Scientist: The target is a bacterial DUF433 domain-containing protein: MKSLDDHIEITSGICSGKPRIAGRRITVAHIAIWHERMGKCADEIAAEYDLTLADVYAALAYYFDHREEIDQSIQESEEFVKAFRQQTFSKLAEKLQEKRGN

The starting binder is a 124-residue nanobody: QVQLVESGGGLVQPGGSLRLSCAASGFFILDSLMNWVRQPPGKGLEWVSAIVMVDGKTYYADSVEGRFTIIRDNDKKMVYLQMTSLKTEDTAVYYCARVSLVTGNFDSFFGLPEGQGTQVTVSS

Predicted complex (target, then binder):
Amino acid sequence: MKSLDDHIEITSGICSGKPRIAGRRITVAHIAIWHERMGKCADEIAAEYDLTLADVYAALAYYFDHREEIDQSIQESEEFVKAFRQQTFSKLAEKLQEKRGN
Amino acid sequence: QVQLVESGGGLVQPGGSLRLSCAASGFFILDSLMNWVRQPPGKGLEWVSAIVMVDGKTYYADSVEGRFTIIRDNDKKMVYLQMTSLKTEDTAVYYCARVSLVTGNFDSFFGLPEGQGTQVTVSS
Repeated sequence: MKSLDDHIEITSGICSGKPRIAGRRITVAHIAIWHERMGKCADEIAAEYDLTLADVYAALAYYFDHREEIDQSIQESEEFVKAFRQQTFSKLAEKLQEKRGN
Repeated sequence: QVQLVESGGGLVQPGGSLRLSCAASGFFILDSLMNWVRQPPGKGLEWVSAIVMVDGKTYYADSVEGRFTIIRDNDKKMVYLQMTSLKTEDTAVYYCARVSLVTGNFDSFFGLPEGQGTQVTVSS
């Protein structure tokens, strides 16, 4: 079977239910970041992460069919990292307090 | 089980260089924001640097920017901190720490350094 659906899985509880390469934890969003934002070609991605070229192109096709949703998820992660710099000590200190004393 | 093992610390003179290593296991590295934090003698934890493992974007505290470089190796599940132009103020126990980016949720942050840390002492 060689349909696009065979390459992409969505499973509740794996990668927070985000679309991913079948049998892997590499998500469509990872591939979109590498290809679309970092400029890596599909051959590079396939070789680096031990994927088939079909996996990479299926993920890119899926990305473009669901671009708004996946781009929003990427943006949310970027916003988290920016906010993390402002809040890092508060969150780290809170977790340290919880583990030491509750 | 998450394991983070720090190494590479030591005694160095001001102006010197040192490279710290963090070996990571027990989680999916590409979903991670990996951090260096440090604890100077008698003080609280101070955030030093972070790297987004999926794309390699880096962030630095103002006190270390231009002197320290955080480096990833996704294949070996390693994060490094290359420190140069060291000052006595950099004396601390250095820890690596992981934050999950799967949901962008602060509750995914393991709030404690997981390892024993590695001691860096900058002294004449």

Numbering runs sequentially along each chain, without an antibody scheme. How does the nanobody sit?

Colleague: Its first two binding loops, CDR1 and CDR2, meet the target around H30, I33 and W34. CDR3 and the framework lie along a helical stretch carrying target F80, V81, F84, R85 and L92. All structures and binding effects here are computed predictions, not measurements.

Scientist: With that design as the baseline, would the binder variant T103V be preferred for engaging the target?

Colleague: No, neither is predicted to bind better. This CDR3 position makes no lasting contact as threonine or valine, so trading a hydroxyl for a methyl group seems to matter little. T103 stays.

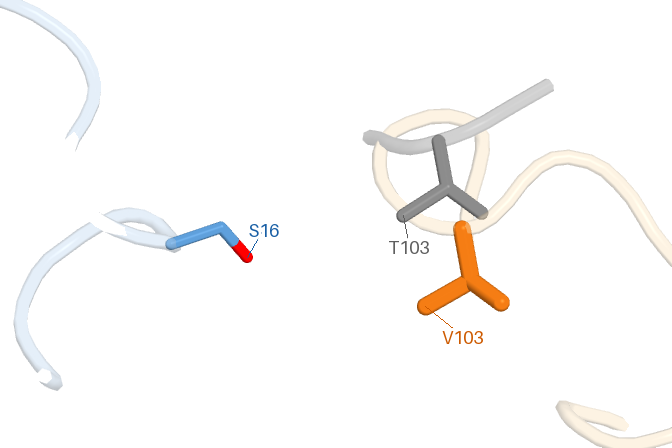
T103V near target S16, with the old side chain gray, the new one orange and target residues blue. Dashes in these pictures mark polar contacts in a single prediction; the text goes by what most predictions agree on, which may be fewer bonds.

Scientist: Next door is V102W. Is binding stronger or weaker?

Colleague: Weaker, by prediction. V102 rests against C15 and S16 in a target loop, while the tryptophan variant cannot be placed reliably. The large ring may not fit where the small valine does. The baseline keeps V102.

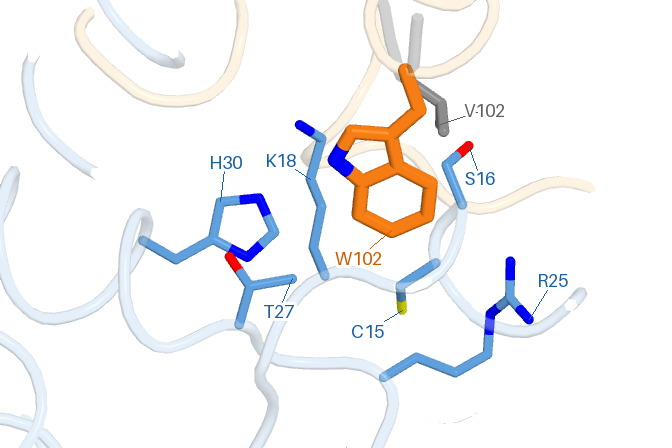
V102W with target C15, S16, K18, R25, T27 and H30.

Scientist: Is Y59F, just past CDR2, an improvement?

Colleague: No, it's a large predicted step backward. Y59 lies against target V81 and R85, and with phenylalanine the binding arrangement becomes uncertain. Only a hydroxyl is removed, which suggests that a polar group matters beside the charged arginine. The substitution is dropped.

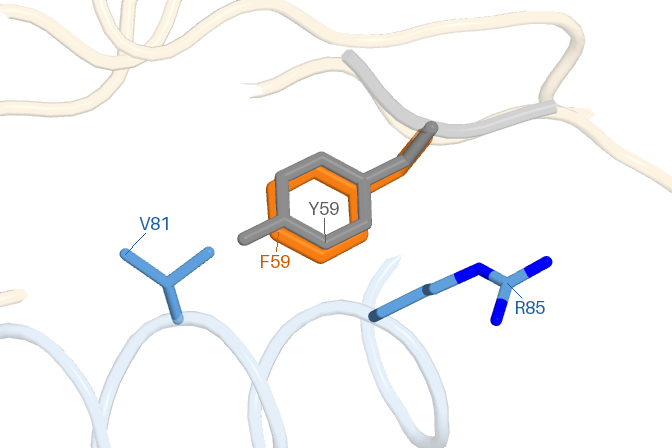
Y59F beside target V81 and R85.

Scientist: Is V54L, in CDR2, bad news for binding?

Colleague: Yes, it's predicted to be very bad news. V54 nestles against target H30, I33 and W34, with a backbone hydrogen bond to that tryptophan. The leucine variant has no dependable pose. Leucine reaches farther and branches farther from the backbone, so its shape may be the problem. V54 stays.

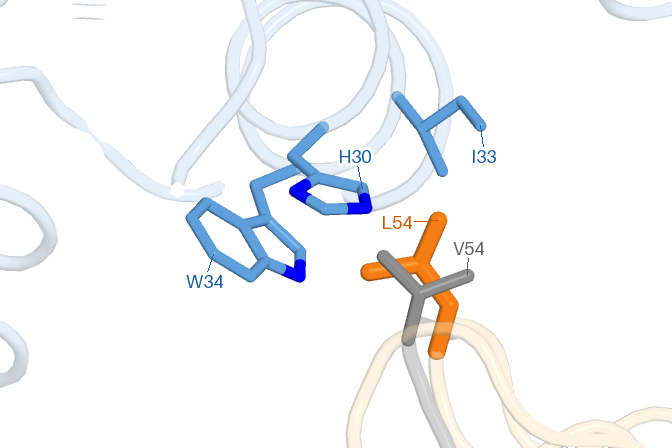
V54L among target H30, I33 and W34.

Scientist: Would G104R, in CDR3, be preferred over the baseline?

Colleague: Yes, it's predicted to bind better. Glycine only grazes target F80. Arginine reaches target E76 and S77 and lies against both, forming a salt bridge with the first and a hydrogen bond with the second. These gains apparently outweigh the like charge of target K18 nearby. G104R joins the baseline.

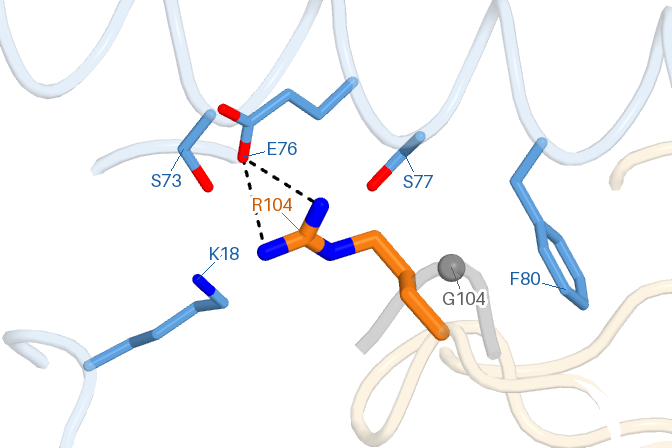
G104R with target K18, S73, E76, S77 and F80.

Scientist: On that new baseline, does F109V make binding stronger or weaker?

Colleague: Neither; the predictions are about equal. Although F109 touches the target in the starting design, it has no steady partner in this baseline, and neither does valine. There seems to be little to lose by shrinking it. F109 remains.

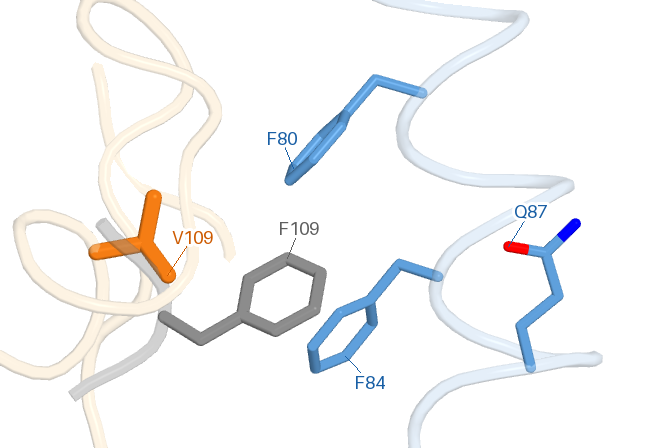
F109V near target F80, F84 and Q87.

Scientist: Does F106E, also in CDR3, improve on the baseline?

Colleague: No, predicted binding falls sharply. F106 leans on target Q87 and K91, whereas glutamate holds no contact, and binder N35 also loses target F84. An acid might seem a natural partner for lysine, but the ring probably uses the hydrocarbon portions of those side chains, which glutamate covers poorly. F106 is kept.

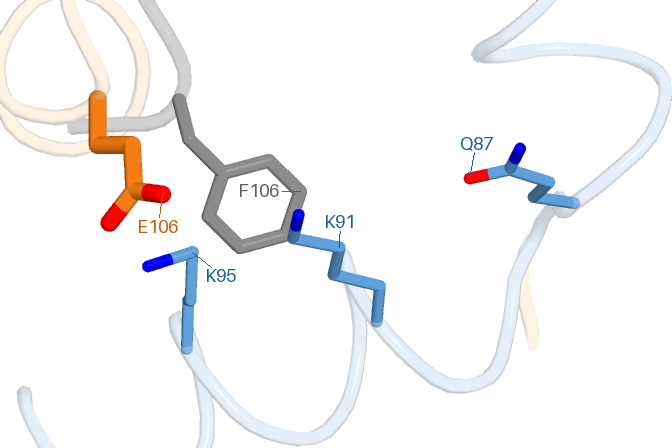
F106E with target Q87, K91 and K95.

Scientist: Is F110W bad news?

Colleague: No, it's predicted to be neither good nor bad. F110, late in CDR3, touches target K91, L92, K95 and L96; tryptophan keeps only L92. Binder V102 also loses target C15, and binder F106 loses target K91. The contacts don't explain why this costs so little. The baseline is unchanged.

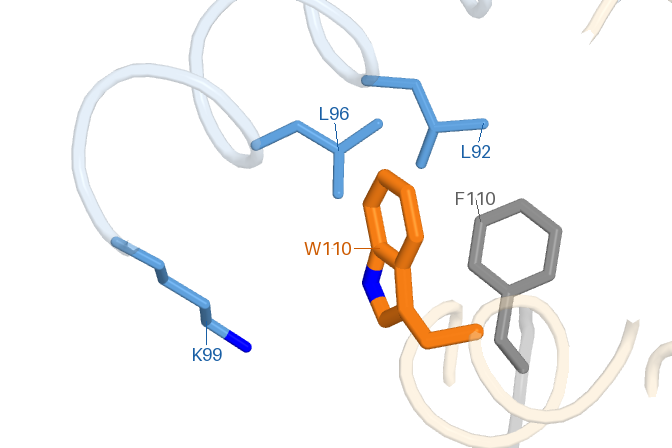
F110W with target L92, L96 and K99, the old binder laid onto the new pose.

Scientist: Would K57E, in CDR2, be favored for engaging the target?

Colleague: No, the baseline is expected to bind far better. K57 forms a salt bridge with target E78, and the variant has no trustworthy placement. Reversing the charge would put two acids together, so repulsion is a likely cause. K57 stays.

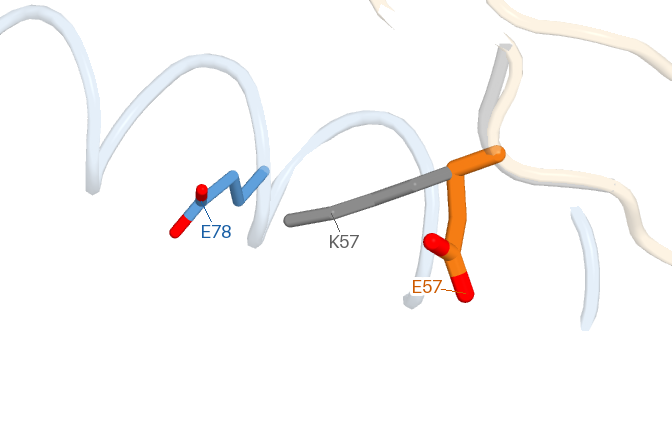
K57E beside target E78, the variant laid onto the earlier design's pose.

Scientist: Which word fits binding with D55V, stronger or weaker?

Colleague: Much weaker, as modelled. D55 only brushes target I33 and M38, yet valine leaves the pose unresolved. Such light contacts don't account for the loss. Aspartate may help shape the CDR2 turn, a setting that often suits valine poorly. D55 is retained.

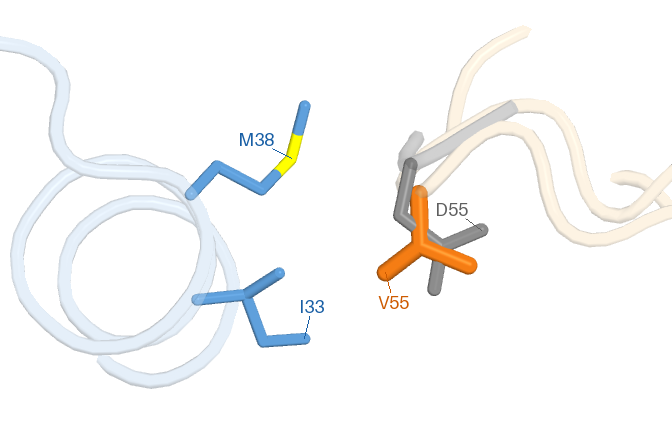
D55V near target I33 and M38.

Scientist: Is F28N, in CDR1, an improvement?

Colleague: Yes, a predicted improvement. F28 lies against target R25 and I26, while asparagine instead hydrogen-bonds to the backbone of that arginine. Binder L30 gains contact with target H30, though binder V102 loses target C15. This target loop may be better served by a small polar partner for its backbone than by a ring. F28N is carried forward with G104R.

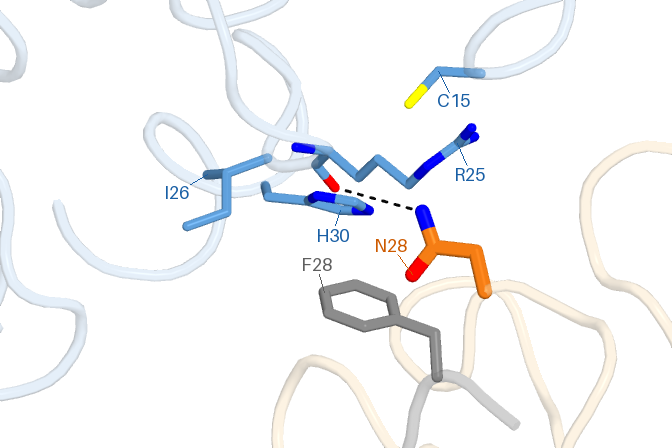
F28N with target C15, R25, I26 and H30.

Scientist: Does V54I spell trouble for that baseline?

Colleague: No, predicted binding is about the same. Isoleucine preserves the packing against target H30, I33 and W34 and the backbone hydrogen bond, while the backbone of binder Y60 gains a hydrogen bond to target R85. Unlike leucine, isoleucine branches at the beta carbon as valine does, which may be why it's tolerated. V54 stays.

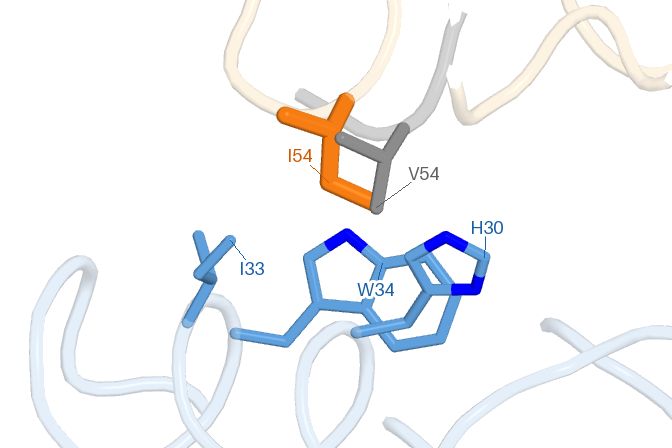
V54I among target H30, I33 and W34.

Scientist: With N28 now in place, would D55V be preferred?

Colleague: No, the baseline is again predicted to bind better, though by less. Both residues touch target M38, and the variant loses the contact between binder N35 and target F84. A hydrophobic side chain beside methionine sounds attractive, but losses in both backgrounds fit a role for aspartate in loop shape. D55 stays.

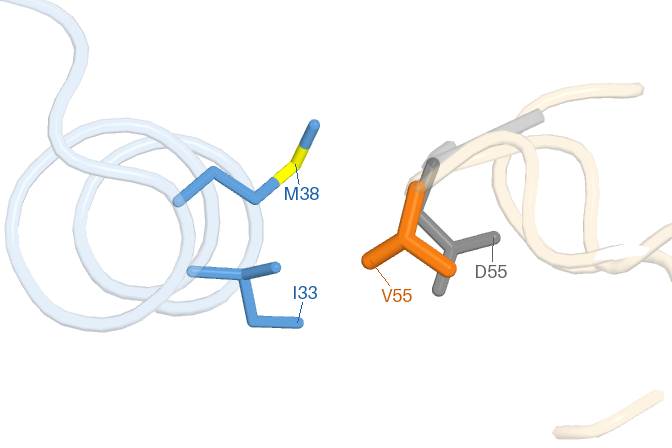
D55V beside target I33 and M38.

Scientist: And V54F: stronger or weaker?

Colleague: Far weaker in the prediction. Phenylalanine keeps target H30 and I33 and the backbone hydrogen bond to target W34, but no longer packs against that tryptophan. Binder L101 loses target V81, and binder R104 loses a hydrogen bond to the backbone of target S73, although binder V102 gains target S16. The ring may be bulky enough to shift the nanobody. Valine is kept.

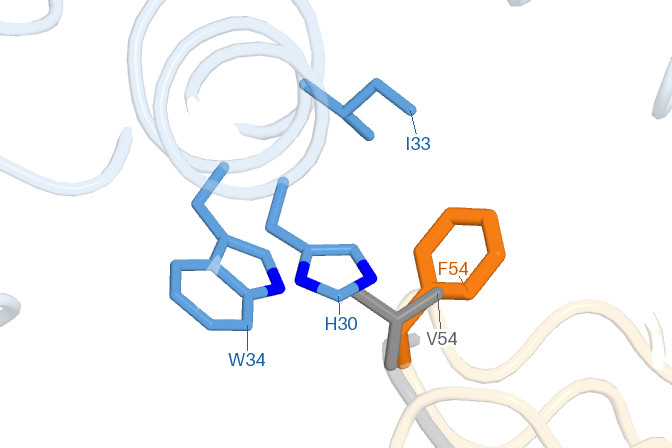
V54F among target H30, I33 and W34.

Scientist: Is Y59D a step forward?

Colleague: Yes, computed binding improves. Aspartate gives up tyrosine's packing on target V81 and R85 for a salt bridge with that arginine. The backbone of binder Y60 also bonds to target R85, and binder V37 gains target F89, while binder R104 loses its bond to target S73. Together with Y59F, this suggests that polarity matters more here than a ring. Y59D enters the baseline.

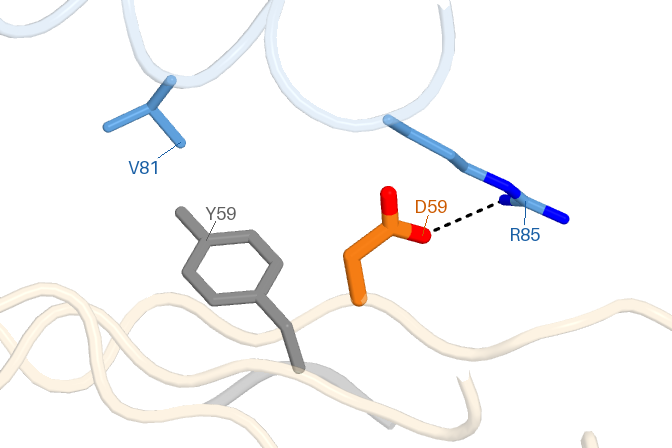
Y59D beside target V81 and R85.

Scientist: Is G111R, near the end of CDR3, bad news?

Colleague: No, its predicted effect is neutral. Neither residue holds on to the target. Elsewhere, binder K57 regains its salt bridge with target E78 and binder F109 meets target L92, while binder R104 loses target E76, salt bridge included, and binder N35 loses target F84. These shifts may cancel. G111 remains.

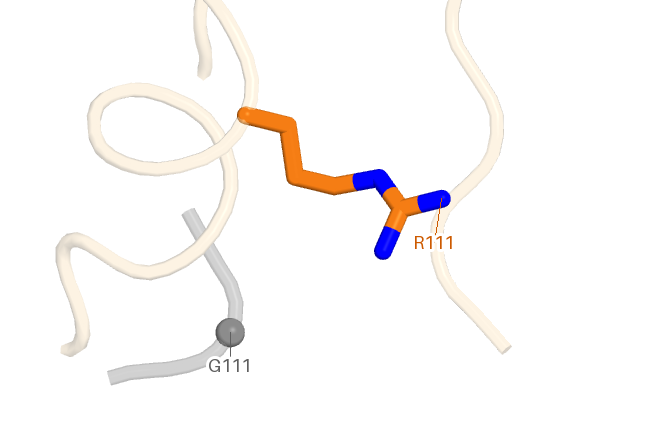
G111R, the old binder laid onto the new pose, with no target residue close enough to draw.

Scientist: Would L112V be preferred over the baseline?

Colleague: No, neither is expected to bind better. L112 skims target L92 and K99. Valine settles against target L96, and binder F109 picks up target F84 and L92. The added contacts bring no clear benefit, so this end of CDR3 seems permissive. L112 stays.

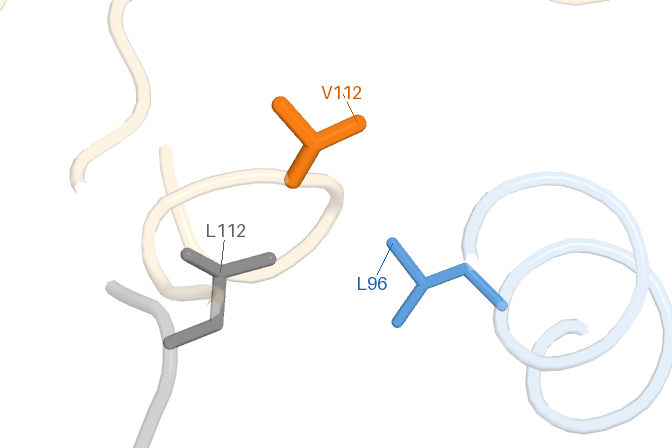
L112V with target L96, the old binder laid onto the new pose.

Scientist: Which design comes out best overall?

Colleague: The one carrying F28N/Y59D/G104R. It's predicted to bind far better than the start, with moderate confidence in the modelled interface. Its sequence is: QVQLVESGGGLVQPGGSLRLSCAASGFNILDSLMNWVRQPPGKGLEWVSAIVMVDGKTDYADSVEGRFTIIRDNDKKMVYLQMTSLKTEDTAVYYCARVSLVTRNFDSFFGLPEGQGTQVTVSS

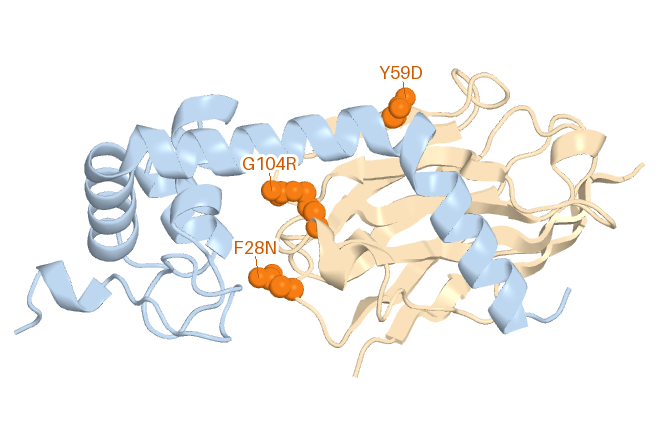
The whole final complex, target pale blue and binder pale orange, with the F28N/Y59D/G104R side chains as orange spheres.

Scientist: What does this target want from a binder?

Colleague: The predictions favor a hydrophobic center with well-matched polar partners around it. Binder L33, V52, V99 and L101 cover target F80, V81 and F84, while binder V37 and W47 meet target F89, although no variant tests those positions. Against target H30, I33 and W34, binder position 54 does best with a beta-branched valine or isoleucine.

The predicted gains come from polar side chains on the binder: asparagine at 28 for the backbone of target R25, aspartate at 59 for target R85, and arginine at 104 for target E76. The substitutions tried at binder positions 103 and 109 through 112 make little difference.

The predictions also favor keeping the binder's D55, K57 and F106, even though they lack steady contacts in the final model. They argue against leucine or phenylalanine at 54, valine at 55, phenylalanine at 59, tryptophan at 102, and glutamate at 57 or 106.